Q: The target is a bacterial protein called Pathogenicity locus, or possibly one domain of it: MKTNYSKPQVIKNLKVIPGVGDKTAGDLWTLGIRQVSDLQGKDPELLYHRLCHEAGYQIDRCMLYVLRCAVYYASNPVHDPNLLKWWNWKDHSDQAKPK

The starting antibody Fv, numbered sequentially along each chain, is: VH: QVQLQQPGADLVRPGVSVKLSCKASGYSFTDFAINWVKQRPGQGLEWIGMISPRFDDTRLSQKFKDKATLTVDKSSSTAYMQLSSPTSEDSAVYYCARRSEDDFAMAYWGQGTLVTVSA VL: DIVLTQSPASLTVSLGQRATISCRASKSLVFSGENLLEWYQQKPGQPPKLLIYRASILESGIPARFSGSGSRTDFTLTINPVEADDVATYYCQQSRELPLTFGGGTKLEIK

Co-folded model of the target and the binder:
């Protein structure tokens, strides 16, 4: 379904993702994300790079960890509860980077 | 439909600062940075810098740090670039551009403003 | 800053022939497995028009006779077959890092 949800509604819907509040949902909107399923198969490293590029500076790396968690959340119908904690996606978590 | 409107021309006296405008429509202005690009007659493209209304920040290329000032007026969805102390080297077409929704590529361009600095 | 060197500076081809334009980067344009290079077409009196992004992905509405290839530091824009409407200057641009930088351009003419 091709929905035309308003920006506020999209932000509300994206906040179901662990670690995604109003600010991060707005960042996802800026990245072209309009629903949770839009994150399916996306590369969180590239999303982070695009966001930093848009900002003109390097955003705190915790945003990358949140994006890794968000892509995992959207890409898997069943979740390991430990992988829904965005802080578990920090840089030496190679085993936790399935997608 | 995304549009970036720029005036077609501006005639400028040397040393008198000029402020170029880029009025955006067809999207939420604060969601995307506006890039500025210079093109001298018969020459290539140079990125001047960008301004992000969402992140309240600017980035200028080193060459333009003392030449250009980027601002926005969110209420009118307009980006501005001010050229300080113009010389004949500043005679060029100046474009504003915005990236596509989901990539880095500059998919939307204004028609450009031809700045002519009288000698 | 990443320097992009385009070659040739100008090229003349016959209608229906293949045109090949090269762009070489001073640094790898790869980020996370993607080549962050764009191609633009610019006709006189017009702004640049996006043709290709991520080195090889055709922008919506661009004819399939345009294609991009290459990786890391060496990239190619191919126009096949060349049509009269393709008379323009072509620029590569890298989006790997700020500042954004452009190649010097390649002017395509039809003989």
């Amino acid at each position: 379904m091709k929905t035309n949800y308003s920006k506020p509604q999209v932000i509300k819907n994206l906040k179901v993702i662990p670690g995604v509040g109003d600010k991060t949902a707005g960042d996802l909107w800026t990245l072209g994300i309009r629903q949770v399923s839009d994150l399916q198969g996306k590369d969180p490293e590239l999303l982070y790079h695009r966001l930093c590029h848009e900002a003109g500076y390097q955003i705190d790396r915790c945003m990358l960890y949140v994006l890794r968690c968000a892509v995992y959340y959207a890409s898997n119908p069943v979740h390991d509860p430990n992988l829904l904690k965005w802080w578990n996606w920090k840089d030496h978590s190679d085993q936790a980077k399935p997608k | 439909q995304v549009q970036l409107q720029q005036p077609g021309a501006d005639l400028v006296r040397p040393g008198v600062s000029v402020k170029l405008s880029c009025k955006a429509s067809g999207y939420s202005f604060t969601d995307f940075a506006i890039n500025w690009v210079k093109q001298r007659p018969g020459q290539g493209l140079e990125w001047i810098g960008m301004i992000s209304p969402r992140f309240d920040d600017t980035r200028l290329s080193q060459k333009f740090k003392d030449k250009a000032t980027l601002t926005v007026d969110k209420s009118s969805s307009t980006a501005y670039m001010q050229l300080s102390s113009p010389t004949s080297e500043d005679s060029a077409v100046y474009y504003c551009a915005r990236r596509s929704e989901d990539d880095f590529a500059m998919a939307y361009w204004g028609q450009g403003t031809l700045v002519t600095v009288s000698a | 800053d990443i320097v992009l060197t385009q070659s040739p500076a100008s090229l003349t081809v016959s209608l229906g022939q293949r045109a090949t334009i090269s762009c070489r980067a001073s640094k790898s344009l790869v980020f996370s497995g993607e080549n962050l290079l764009e191609w633009y077409q610019q006709k006189p009196g017009q702004p640049p028009k996006l043709l290709i992004y991520r080195a090889s992905i055709l922008e919506s509405g661009i004819p399939a006779r345009f294609s991009g290839s290459g990786s890391r530091t060496d990239f190619t824009l191919t126009i096949n077959p060349v049509e009269a409407d393709d008379v323009a200057t072509y620029y590569c641009q890298q989006s790997r890092e700020l500042p954004l930088t452009f190649g010097g351009g390649t002017k395509l003419e039809i003989k």

A: All structures and binding outcomes here are computed predictions, and none is measured in an assay.

Q: Consider VH R99P with VH D103S, both in CDR-H3. Worth it?

A: Probably not; binding is predicted to fall sharply. VH R99 forms a salt bridge with target E54 and a hydrogen bond to the backbone of target T30, while VH D103 only grazes target R50. The mutant has no reliable placement on the target. Proline cannot supply arginine's bonds and may distort the loop, but the two changes cannot be judged separately. The starting design remains the incumbent.

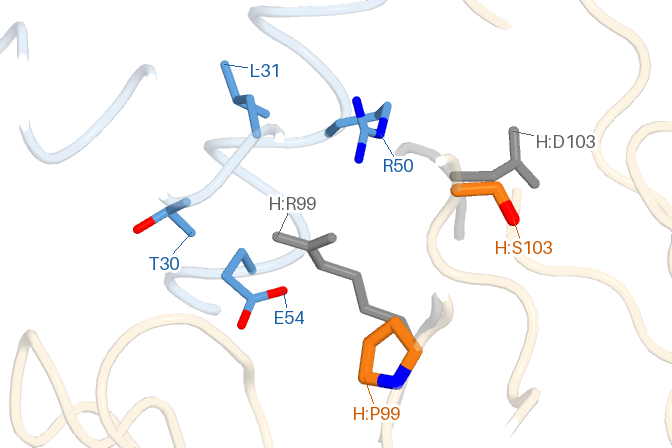
VH R99P and D103S overlaid on the earlier pose near target T30, R50 and E54, with old side chains gray, new ones orange and target residues blue. Each close-up shows one of several predicted models, with close polar atoms joined by dashes; some don't hold up in repeat predictions, and the text doesn't count them.

Q: True or false: VH F104Y would cost the binder some of its binding.

A: True, and the predicted loss is large. VH F104, in CDR-H3, rests against a helical patch of the target made of L46, H49, R50 and H53. Tyrosine adds only a hydroxyl, yet the mutant's pose is too uncertain to show what goes wrong. The change is dropped.

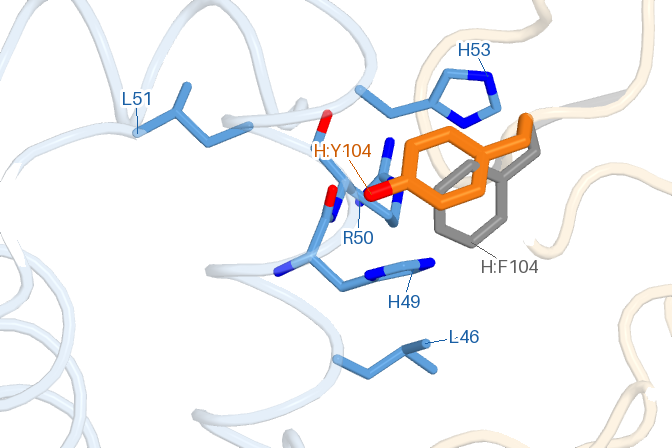
VH F104Y overlaid on the earlier pose beside target L46, H49, R50 and H53.

Q: Would VH F32K likely compromise the binder's hold?

A: Yes, the predicted hold is far weaker. VH F32, in CDR-H1, makes only glancing contact with target T30 and E54. Lysine might seem to suit a nearby glutamate, but no dependable pose emerges to explain the loss. The incumbent stands.

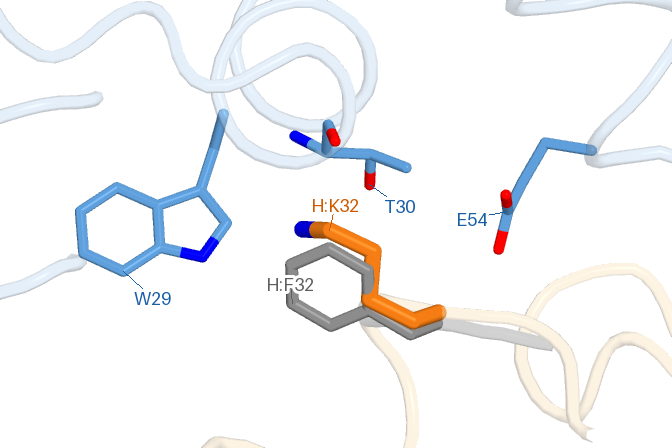
VH F32K overlaid on the earlier pose near target W29, T30 and E54.

Q: Does the VH D57S mutant bind more tightly than the incumbent?

A: Yes, it is predicted to bind far more tightly. VH D57, in CDR-H2, lies against target Y57. Serine keeps that contact and adds a hydrogen bond to the backbone of target A55, while the backbone of VL S95 gains one to target H53. A small, neutral hydroxyl probably suits this spot because it can donate a bond to a backbone carbonyl, which a carboxylate cannot. This mutant becomes the incumbent.

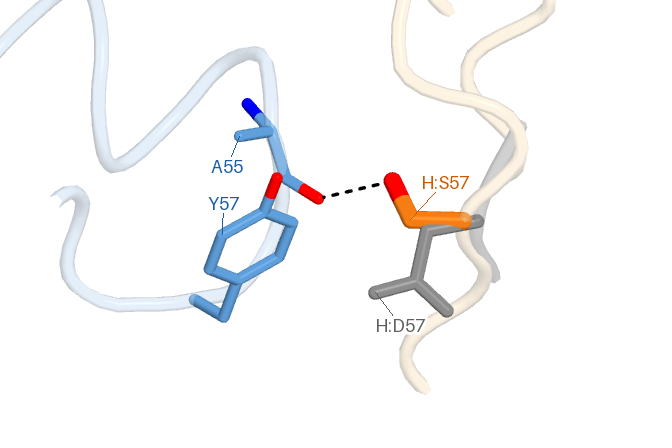
VH D57S beside target A55 and Y57.

Q: Is VL S32R, in CDR-L1, worth making?

A: Not for binding; little change is expected. VL S32 hydrogen-bonds to target D43. Arginine makes a salt bridge there instead and reaches target E45, but the backbone of VH E101 loses its bond to target R50. The gains and losses may cancel, and serine stays.

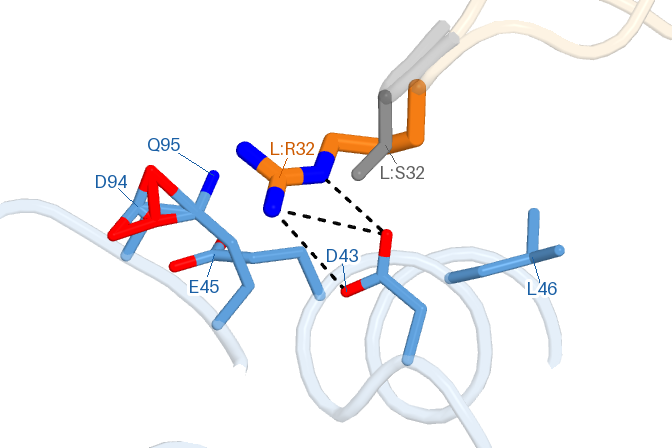
VL S32R near target D43, E45 and L46.

Q: True or false: VH F55M together with VL F31W would cost binding.

A: True; much of the predicted binding is lost. VH F55, in CDR-H2, nestles among target L51, E54, A55 and I59, and methionine no longer reaches I59. VL F31, in CDR-L1, lies along target E45, L46 and H49. Tryptophan keeps the last two and trades packing against E45 for a bond to its backbone. The salt bridge from VH E101 to target R34 also disappears. Either change could be responsible, and neither is kept.

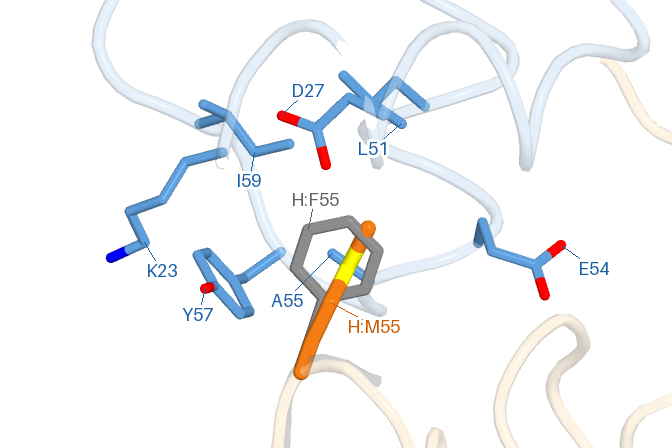
VH F55M among target L51, E54, A55 and I59.

Q: Would VH D102Y loosen the binder's grip?

A: Unlikely; the predicted grip stays about the same. VH D102, in CDR-H3, just brushes target L31 and R50, whereas tyrosine leans on target G32. Such different side chains faring alike suggests a peripheral position. The incumbent is unchanged.

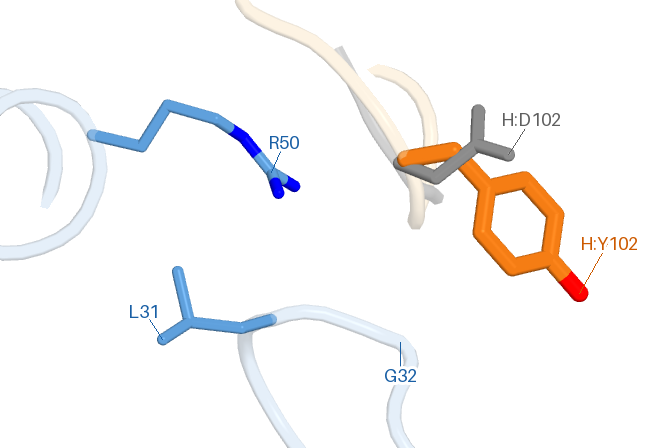
VH D102Y near target L31, G32 and R50.

Q: Does VH F104Q bind more tightly than the incumbent?

A: No, about as tightly in the prediction. Glutamine gives up the ring's contact with target L46, but stays against target R50 and hydrogen-bonds to target H49 and H53. VL S32 and VL E34 now touch L46, while the backbone bonds from VH E101 to R50 and VL S95 to H53 are lost. Polar bonds to the histidines can apparently stand in for aromatic packing. With no net gain, phenylalanine stays.

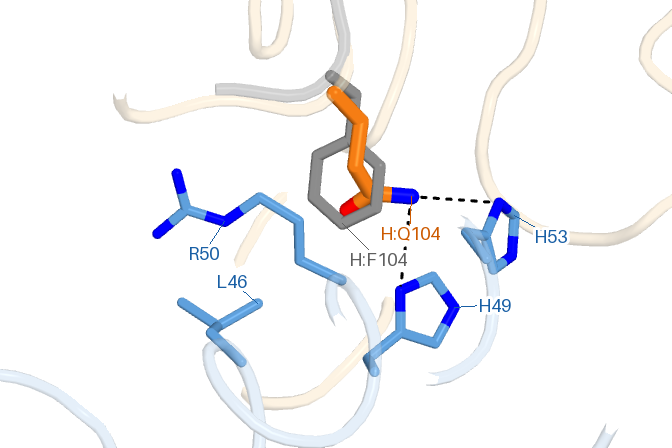
VH F104Q beside target L46, H49, R50 and H53.

Q: How about VH D31R, in CDR-H1? Worth it?

A: Probably not; a large drop in binding is predicted. VH D31 pairs with target K7 in a salt bridge, and both touches and hydrogen-bonds to target W29. Arginine bonds to the backbone of target W29 and T30, but forfeits the bridge and brings positive charge close to target R34. VH E101 loses its bridge to R34, and VH R99 its bond to T30. This basic patch seems to prefer an acid, so aspartate stays.

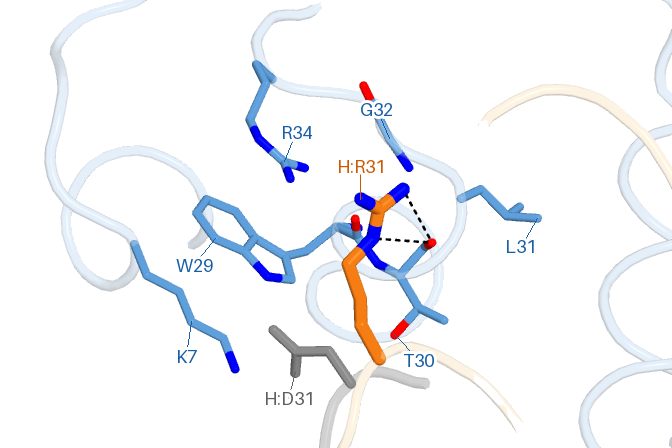
VH D31R near target K7, W29, T30 and R34.

Q: True or false: VH S57E would give up some binding.

A: True, a great deal by the prediction. Glutamate still meets target Y57 but lacks serine's bond to the backbone of target A55. VH R59 loses its packing against target G56, and VL S95 its bond to target H53. Both acids tried here fare much worse than serine, which supports the case for a small hydrogen-bond donor. Serine is retained.

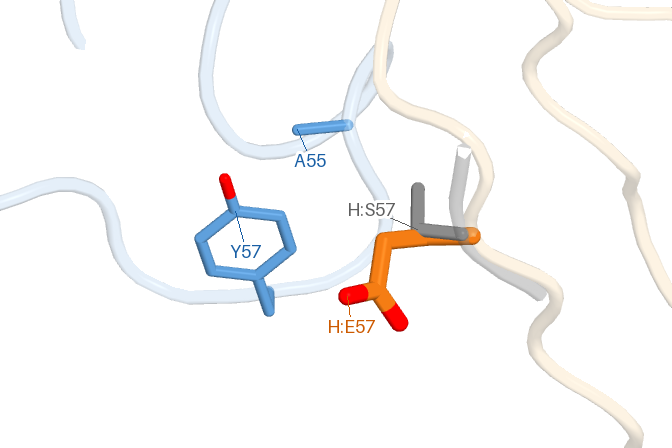
VH S57E beside target A55 and Y57.

Q: Would VH F55N with VH E101S compromise the hold?

A: Yes, the modelled hold weakens severely. Asparagine leaves the largely hydrophobic site that VH F55 fills and only skims target Y57. Serine at VH 101, in CDR-H3, keeps the backbone bond to target R50 but cannot form glutamate's salt bridge with target R34. VH R54 also loses its packing against target G26 and D27. The blame cannot be divided between the changes, and both are discarded.

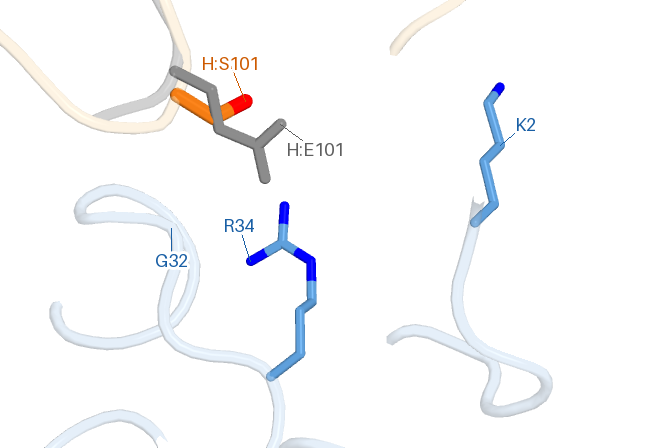
VH E101S near target K2, G32 and R34.

Q: Does VL L100K give tighter binding than the incumbent?

A: No, predicted binding is much the same. Leucine and lysine at this CDR-L3 position both sit at the fringe of target H53, so the new charge seems to have little to act on. Leucine stays.

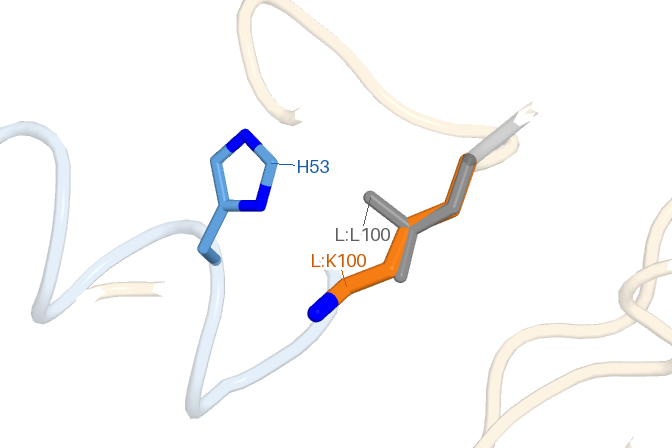
VL L100K near target H53.

Q: Now VH F32K and VH F104Y together. Worth it?

A: Probably, yes. A gain in binding is predicted. Where VH F32 makes only slight contact, lysine forms a salt bridge with target E54 and bonds to the backbone of target T30, despite the nearby positive charge of target R50. VH R99 gives up that T30 bond and settles against target H53, still bridging to E54. VH Y104 keeps the ring's contacts with target L46, H49, R50 and H53 and adds a hydrogen bond to H49.

Each change alone fares badly in the starting design, which lacks VH D57S. The difference could come from their pairing, from that serine, or from both. This mutant becomes the incumbent.

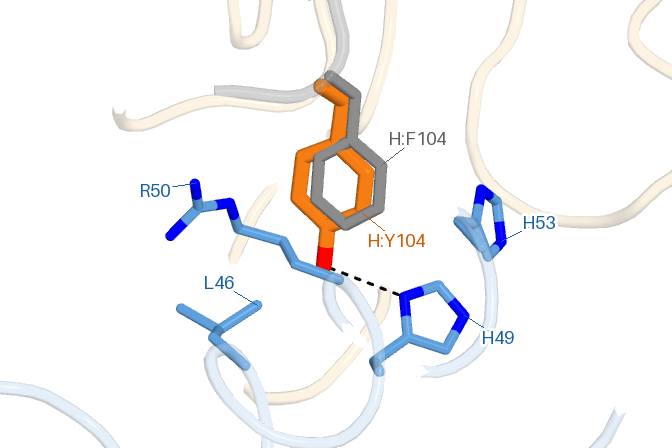
VH F104Y beside target L46, H49, R50 and H53.

Q: True or false: VH Y104I would cost binding.

A: True; predicted binding falls. Isoleucine still touches target R50 and H53, but loses target L46 and H49, including the hydrogen bond. VH K32 also loses its T30 bond and its packing against E54. Unlike phenylalanine, tyrosine and glutamine, this short, branched side chain does not reach H49, which may explain the decline. Tyrosine stays.

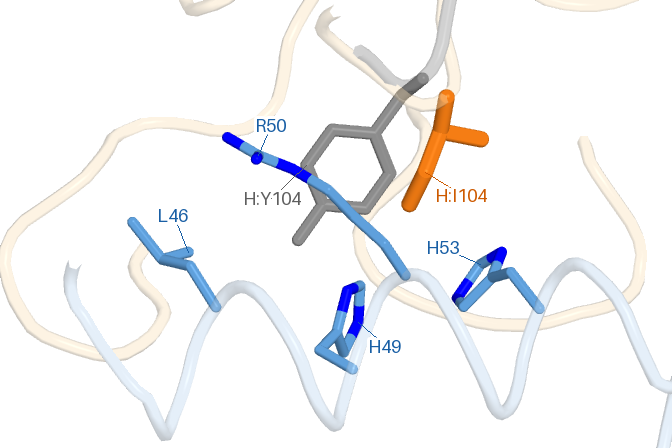
VH Y104I beside target L46, H49, R50 and H53.

Q: Would VH R99S weaken the binder's hold?

A: Unlikely; the hold is predicted to stay about level. Arginine lies against target H53, bonds to its backbone and bridges to target E54. Serine offers just a hydrogen bond to E54, and VH E101 and VH Y104 lose contacts with target R50 and L46, respectively. Arginine may be dispensable because VH K32 also supplies positive charge to E54. The incumbent is kept.

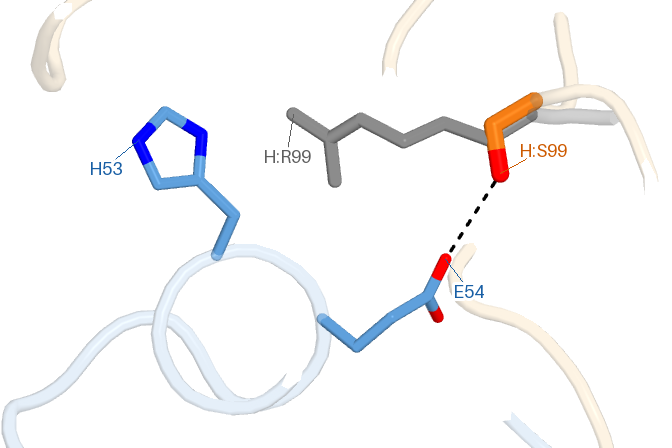
VH R99S near target H53 and E54.

Q: Which design is best overall?

A: The one with VH F32K, D57S and F104Y, which has a confidently modelled interface and is predicted to bind far better than the start: VH: QVQLQQPGADLVRPGVSVKLSCKASGYSFTDKAINWVKQRPGQGLEWIGMISPRFDSTRLSQKFKDKATLTVDKSSSTAYMQLSSPTSEDSAVYYCARRSEDDYAMAYWGQGTLVTVSA VL: DIVLTQSPASLTVSLGQRATISCRASKSLVFSGENLLEWYQQKPGQPPKLLIYRASILESGIPARFSGSGSRTDFTLTINPVEADDVATYYCQQSRELPLTFGGGTKLEIK

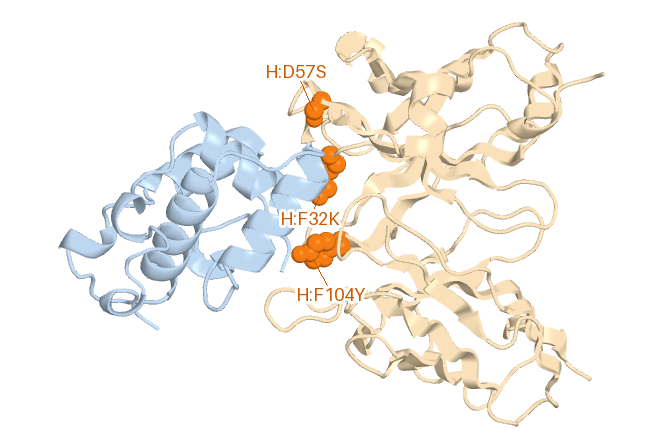
The final complex, with the target pale blue, the binder pale orange and side chains that differ from the start as orange spheres.

Q: What does this target want from a binder?

A: The predictions favor a small hydrogen-bond donor at VH 57 for the backbone of target A55, and an acid at VH 31 facing target K7 and W29. They favor a side chain at VH 104 that reaches target H49 and H53, and positive charge near target E54. The best design supplies these with VH Y104 and VH K32, changes that help only when tried together alongside VH S57.

They also support keeping VH F55 against target L51 and I59, VL F31 against target L46 and H49, and VH E101 paired with target R34, though these are changed only in pairs. VH 102, VL 32 and VL 100 tolerate the changes tried, as does VH 99 with serine in the best design. The predictions argue against acids at VH 57, arginine at VH 31, isoleucine at VH 104 and, less certainly, proline at VH 99.